Designing a minibinder against an archaeal adenylate cyclase

A glutamate near the start of the target's chain offers a partner two things: a backbone to pair with and a negative charge. The target is an adenylate cyclase from Euryarchaeota, possibly one domain of it, and its partner here is a 78-residue minibinder. All structures and binding effects that follow are computed, not measured.

Target sequence: MLEIELKVAVPALDPVRDQLNARNAEHKGIVHEHDIYYNAPHRDFGRTDEALRVRYTNDRAVITYKGAKIRNTGLKAREELNNAVESGQVFERMLDRLGFTKTAEVNKWRENYRLGSAMISLDSVEELGTFVEIEIMAEDERPDATIQILDTAKEIGVEGEPILASYLELLLAKRSAARS

Starting binder: MRRRRRRLRIASLEGLRRRVDERGEPYWEAEARFFILDADTGRPEGVLPLRLRMRVTPANSSPRRAYRVLRRFLARAS

Co-folded model of the target and the binder:
């Protein structure tokens, strides 16, 4: 089972939503994700290629640590640790007391749909704009899943340059360009 | 009524990495780039970057095995 994902910036979500509704896509709900990234007082995560994030999904909080990529020819490996906490706000206060500092925040509202075998996410991302993610599960019997993702994008009116960057990476790049 | 037939051919597979989801389940993640080809002429018309995810299994438990499995999938998907 292979999951294939396409992300594209779009000028507006309403036309895409209209296409999904017209095709009777199953509405799966809306989630708010608020990511807060921290840097350590004793090392610079930007230099070490590490990340520490508190993610609020509606009312739930999950702490994520991503370790540095271990580089060698042919493979990059990194550790990722996730831990749900009862109170993200108390955890953030602990980080503050320990000298950690906020470096970035990503606020996103994700509206999810299912259209046949495709999962469609309509994302509104603060400061960055609007995006569509299309996700298809490829099984051994379905060798055309990559073409199917293009067909799905055309069907719901999604056009533009595909994006591999994360929303954090896009945000940091935008802020860096604004400083120049 | 006119249809343009397209074919995809794997151009690159990079960034293969092992990750863990929120439930503690391991998966492989990578970025693939495909040439978009005209099915009749074979002429390249563009590049399609996609993110791929695959659950870790005994058959793909090492980086080399994971890479081999992904390459086979992507070759068949074109």
């Amino acid at each position: 089972m292979l999951e294939i994902e396409l992300k594209v910036a779009v000028p507006a979500l309403d036309p895409v939503r209209d296409q999904l509704n017209a095709r009777n896509a199953e509405h799966k709900g809306i989630v708010h994700e608020h990511d807060i990234y921290y840097n350590a007082p004793h090392r610079d995560f930007g230099r070490t290629d590490e990340a520490l994030r508190v993610r609020y999904t509606n009312d739930r909080a999950v702490i994520t640590y991503k370790g540095a990529k271990i580089r060698n020819t042919g493979l990059k490996a990194r550790e990722e640790l996730n831990n749900a906490v009862e109170s993200g706000q108390v955890f953030e206060r602990m980080l503050d007391r320990l000298g950690f500092t906020k470096t970035a925040e990503v606020n996103k509202w994700r509206e999810n749909y299912r259209l046949g075998s495709a999962m469609i996410s309509l994302d509104s991302v603060e400061e960055l704009g609007t995006f569509v993610e299309i996700e298809i599960m490829a099984e051994d019997e379905r060798p055309d899943a990559t073409i199917q993702i293009l067909d799905t994008a055309k069907e719901i009116g999604v056009e533009g340059e595909p994006i591999l960057a994360s929303y954090l990476e896009l945000l940091l790049a935008k802020r860096s360009a604004a400083r120049s | 009524m006119r249809r343009r037939r397209r074919r995809l051919r794997i151009a690159s597979l990079e960034g293969l990495r092992r990750r863990v989801d929120e439930r503690g389940e391991p998966y492989w993640e990578a970025e693939a780039r495909f040439f978009i080809l005209d099915a009749d002429t074979g002429r390249p018309e563009g590049v399609l970057p996609l993110r791929l995810r695959m659950r870790v299994t005994p058959a793909n438990s090492s980086p080399r095995r994971a890479y081999r499995v992904l390459r086979r999938f992507l070759a068949r998907a074109s």

That glutamate is Glu3. The binder's fourth strand pairs with target Glu3 and Glu5, its first strand meets the target helix around Thr146, and its second lies beside target Glu80 and Asn82. Each candidate makes one mutation in the running best, which at first is the starting binder.

Would you expect Pro49Ala to help this binder engage the target?

Prediction: Yes, it should help. On the fourth strand, alanine rests against target Pro162 and Leu164 just as proline does, while new contacts appear elsewhere, including binder Glu22 with target Asn82 and binder Ile36 with target Leu150. Alanine may suit the strand better because it lacks proline's constraining ring. This candidate becomes the running best.

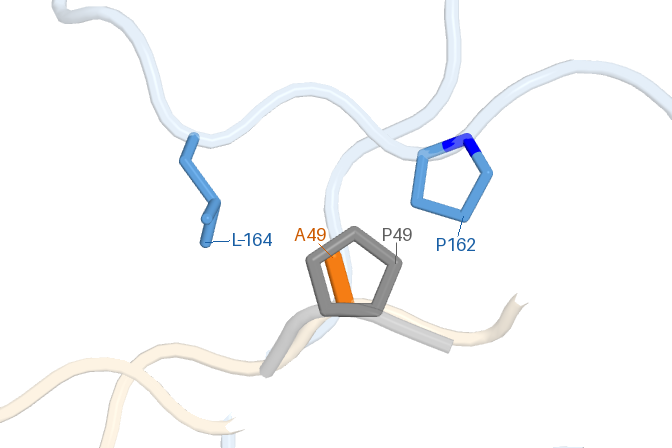
Pro49Ala beside target Pro162 and Leu164, with the old side chain gray, the new one orange and target residues blue. Here and below, any dashes link polar atoms that lie close in one sampled model; the text follows the consensus of the predictions, so the two can differ.

What is the expected effect of Glu22Arg on binding?

Prediction: It is expected to diminish binding. The glutamate in this binder loop lies against target Asn82, which arginine only grazes. Target Arg60 is nearby, so a positive charge may also be unwelcome. Glu22 stays.

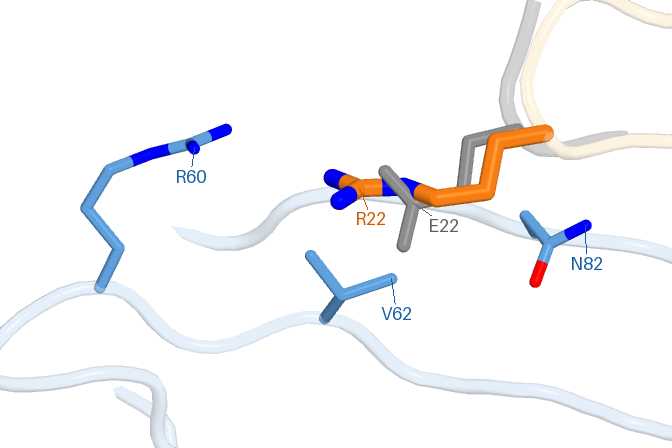
Glu22Arg with target Arg60, Val62 and Asn82.

What does Leu8Asn do to the strength of the complex?

Prediction: It weakens the modelled complex. Leucine on the first strand covers Thr146 and Ile147 of the target helix, whereas asparagine makes a hydrogen bond to Thr146. That bond apparently cannot repay the lost nonpolar contact, and the mutation is dropped.

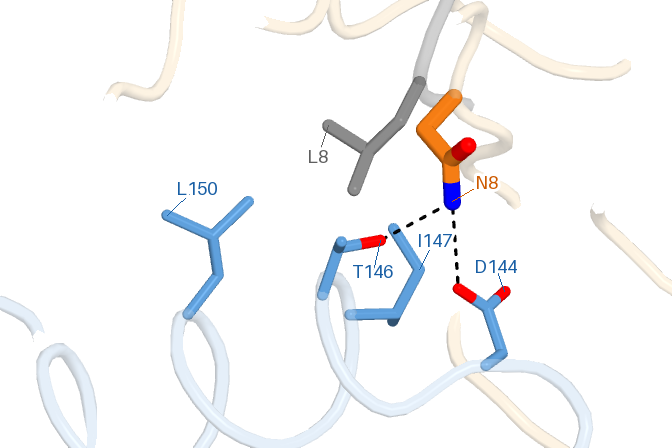
Leu8Asn with target Asp144, Thr146, Ile147 and Leu150.

Does Arg3Asn strengthen binding to the target?

Prediction: No, computed binding stays about the same. This arginine in the binder's opening loop has no lasting target contact, while asparagine hydrogen bonds to target Lys154. A bond from a probably mobile chain end may be worth little. The running best is unchanged.

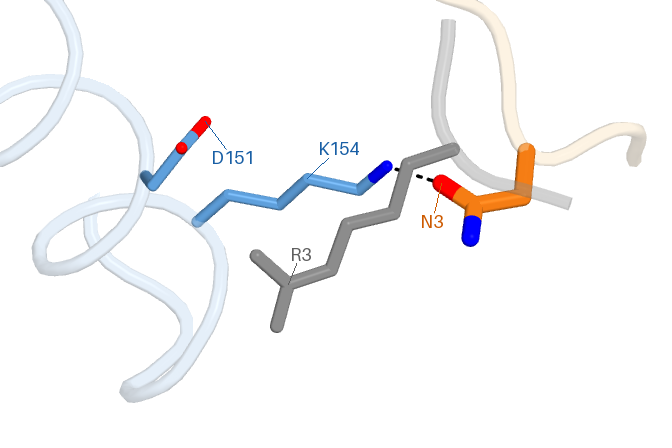
Arg3Asn with target Asp151 and Lys154.

Could Ala77Tyr weaken the interaction with the target?

Prediction: Unlikely; it should strengthen it. Alanine in the binder's closing loop touches only target Thr146. Tyrosine lies against both Asp144 and Thr146 of the target and hydrogen bonds to each, so a large ring with a polar tip seems to suit this polar patch. Binder Arg6 also gains a salt bridge to target Asp151. Tyr77 joins Ala49 in the running best.

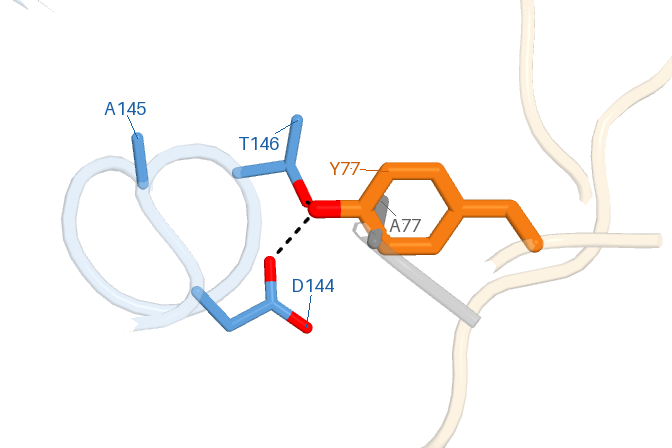
Ala77Tyr, with the old binder laid onto the new pose, beside target Asp144, Ala145 and Thr146.

Would you expect Leu50Val to help the binder engage?

Prediction: No, modelled engagement seems unaffected. Leucine on the fourth strand nestles among target Ile4, Leu6 and Ile149. Valine keeps the first two and trades Ile149 for target Glu5. Its preference for strands may offset its shorter reach. Leu50 stays.

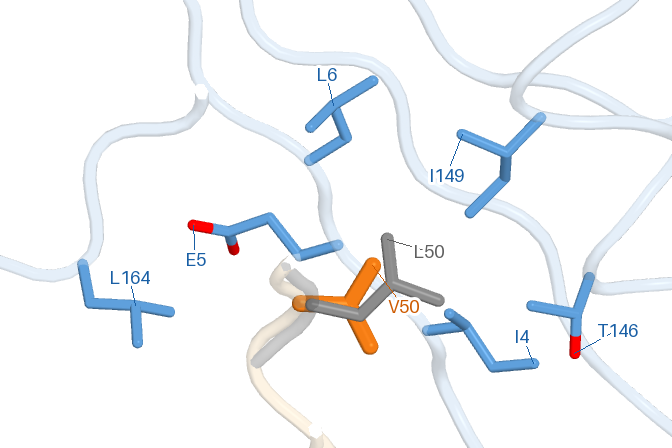
Leu50Val with target Ile4, Glu5, Leu6 and Ile149.

How is Val20Leu expected to affect binding?

Prediction: It is expected to diminish binding greatly. Either residue at this second-strand position only brushes target Glu80 and Asn82, so the contacts do not explain the loss. Valine's branching close to the backbone may help hold the strand in shape, and it is retained.

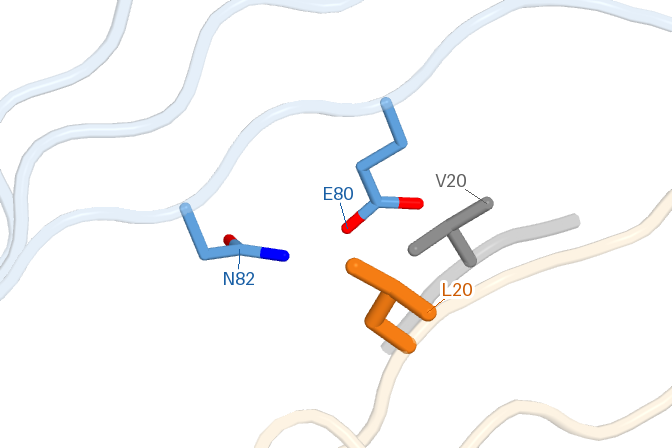
Val20Leu with target Glu80 and Asn82.

What does Leu50Ile do to the strength of the complex?

Prediction: Nothing notable is expected. Isoleucine keeps leucine's contact with target Ile4, gives up Leu6 and Ile149, and picks up Glu5, while binder Leu52 now reaches target Leu2. The site seems to accept nonpolar side chains of several shapes. The running best keeps leucine.

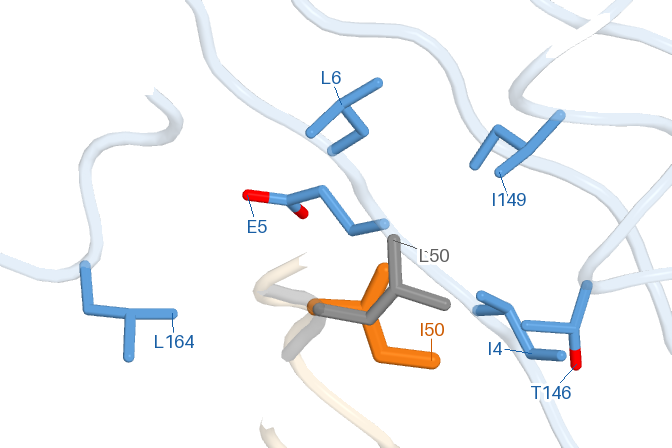
Leu50Ile with target Ile4, Glu5, Leu6 and Ile149.

With Tyr77 now in the binder, does Leu8Asn strengthen binding?

Prediction: No, computed binding gets much weaker. Leucine here spans target Thr146, Ile147 and Leu150, and asparagine again offers only a hydrogen bond to Thr146. Binder Tyr77 also loses its own bond to that threonine, which suggests that both binder positions depend on the same seating against the helix. Leu8 stays.

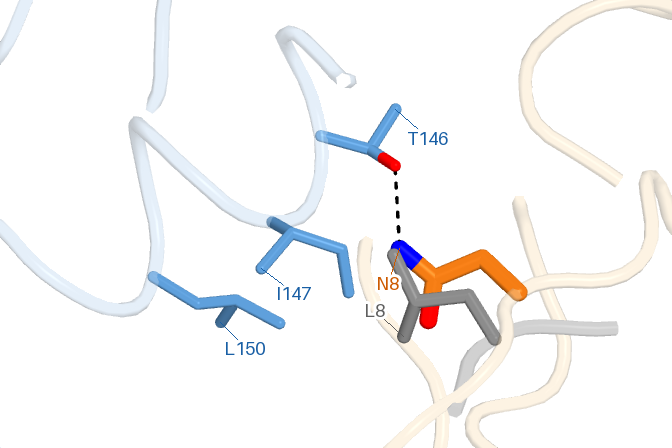
Leu8Asn with target Thr146, Ile147 and Leu150.

Could Arg76Asp weaken the interaction?

Prediction: Yes, it likely weakens it. Arginine in the binder's closing loop leans on target Asp144, while aspartate finds no stable partner, and binder Tyr77 loses its hydrogen bond to target Thr146. This acidic stretch of the target plausibly repels another negative charge. The mutation is set aside.

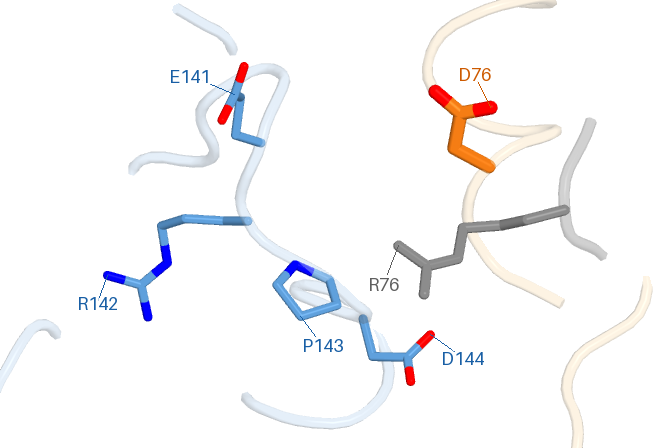
Arg76Asp with target Glu141, Arg142, Pro143 and Asp144.

Would you expect Arg53Asn to help the binder engage?

Prediction: No, it should hinder engagement severely. Arginine on the fourth strand forms salt bridges with target Glu3 and Glu5. Asparagine preserves the backbone pairing with Glu3 and hydrogen bonds to it, but both bridges go, as does the one from binder Arg6 to target Asp151. A short, neutral side chain appears to be a poor substitute beside these glutamates, and Arg53 stays.

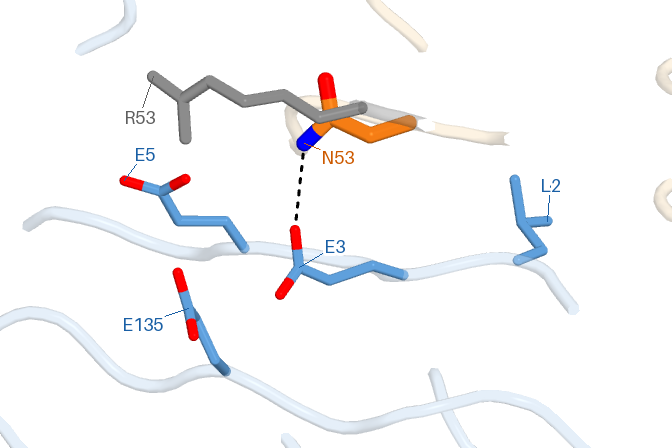
Arg53Asn with target Leu2, Glu3, Glu5 and Glu135.

What effect on binding should Arg76Ile have?

Prediction: It is expected to diminish binding. Isoleucine gives up arginine's contact with target Asp144 and only skims target Asp140, and the bond from binder Tyr77 to target Thr146 is again lost. Since a neutral replacement also falls short, repulsion cannot be the whole story here; arginine's reach or charge probably contributes. It is kept.

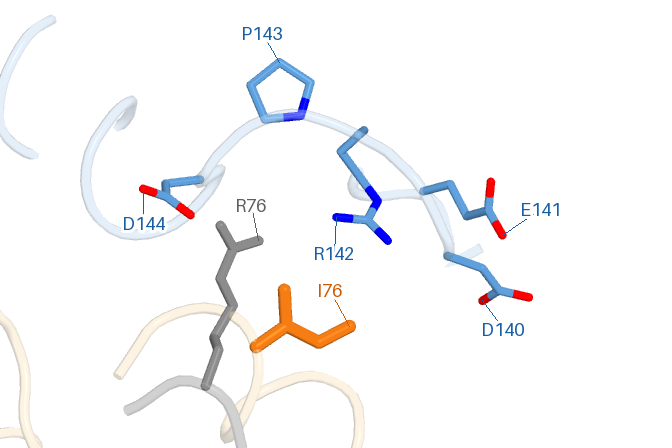
Arg76Ile with target Asp140 through Asp144.

What does Asp21Leu do to the strength of the complex?

Prediction: It greatly weakens the modelled complex. Both residues at this second-strand position scarcely reach target Asn82, so direct contacts give no explanation. Elsewhere, binder Leu16 gains backbone bonds to the target, while binder Phe34 and Pro63 lose their contacts with target Thr146 and Leu75, respectively. Aspartate may support the binder's local shape, and it stays.

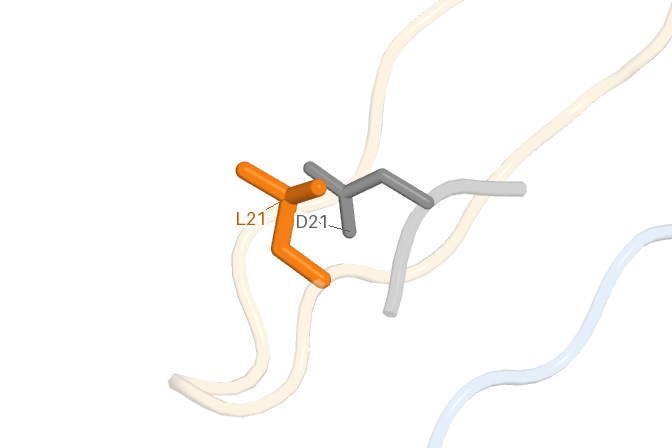
Asp21Leu, with no target residue close enough to be drawn.

Does Leu50Lys strengthen binding to the target?

Prediction: No, binding is expected to be far weaker. Leucine sits among target Ile4, Leu6 and Ile149, but with lysine the binder cannot be placed reliably, so its new contacts are unknown. As valine and isoleucine are tolerated, the likely cost is burying a charge in a nonpolar patch. The running best is unchanged.

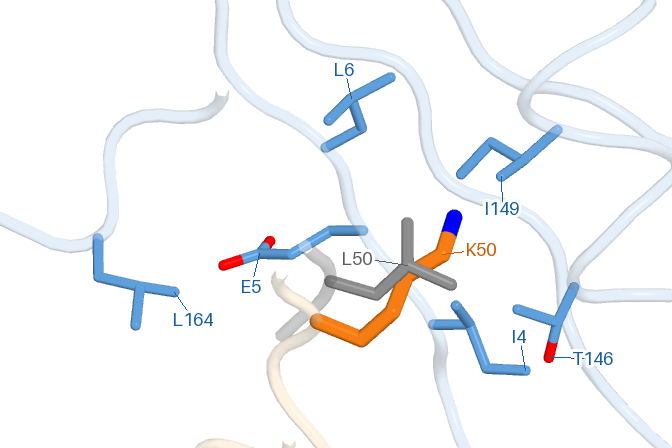
Leu50Lys with target Ile4, Glu5, Leu6 and Ile149.

Could Phe73His weaken the interaction?

Prediction: Yes, it likely does. Phenylalanine on the binder's helix presses against target Leu2 and Ala138. Histidine keeps Leu2, loses Ala138 and hydrogen bonds to target Asp140, while binder Tyr77 loses its bond to target Thr146. The larger, less polar ring seems the better fit and is retained.

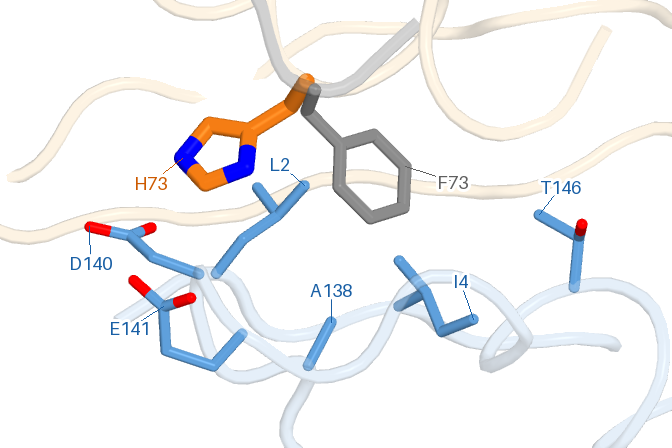
Phe73His with target Leu2, Ala138, Asp140 and Thr146.

Would you expect Arg19Val to help this binder engage the target?

Prediction: Yes, it should help. Arginine on the second strand forms a salt bridge with target Glu80 but also sits near the positive charge of target Lys66. Valine simply rests against Glu80, and binder Leu16 gains backbone pairing with target Arg78. Charge relief is an uncertain explanation, because binder Arg17 now approaches Lys66; valine may instead favor a better-paired strand. The mutation is kept.

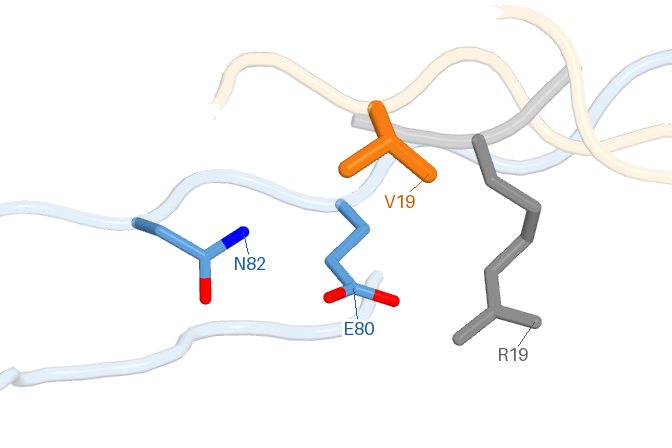
Arg19Val with target Glu80 and Asn82.

The best design overall is Arg19Val/Pro49Ala/Ala77Tyr, which has a confidently modelled interface and is predicted to bind far better than the start.

Final binder: MRRRRRRLRIASLEGLRRVVDERGEPYWEAEARFFILDADTGRPEGVLALRLRMRVTPANSSPRRAYRVLRRFLARYS

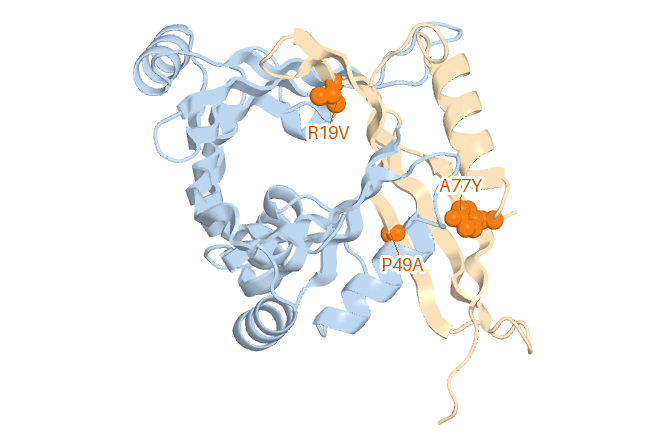
The whole final complex, with the target pale blue, the binder pale orange and the side chains that differ from the start as orange spheres.

Against this target, the predictions favor a binder that pairs its backbone with two strands, one at target Glu3 and Glu5 and the other from target Arg78 to Asn82. Along the first, the binder does best with alanine over proline at 49, an aliphatic side chain at 50 and arginine at 53 to meet the glutamates. Along the second, the predictions favor valine at binder positions 19 and 20, aspartate at 21 and glutamate at 22, which ends up in a salt bridge with target Arg60.

Around the target's helix and the acidic loop before it, they favor binder Leu8 and Phe73 for nonpolar contact, Arg76 beside the acidic residues, and Tyr77 for both packing and hydrogen bonds. They argue against putting lysine at binder position 50, reversing the charge at 22 or 76, and exchanging nonpolar packing or salt bridges for a hydrogen bond. They also caution against treating positions such as 20 and 21 as free to change merely because their side chains make little contact.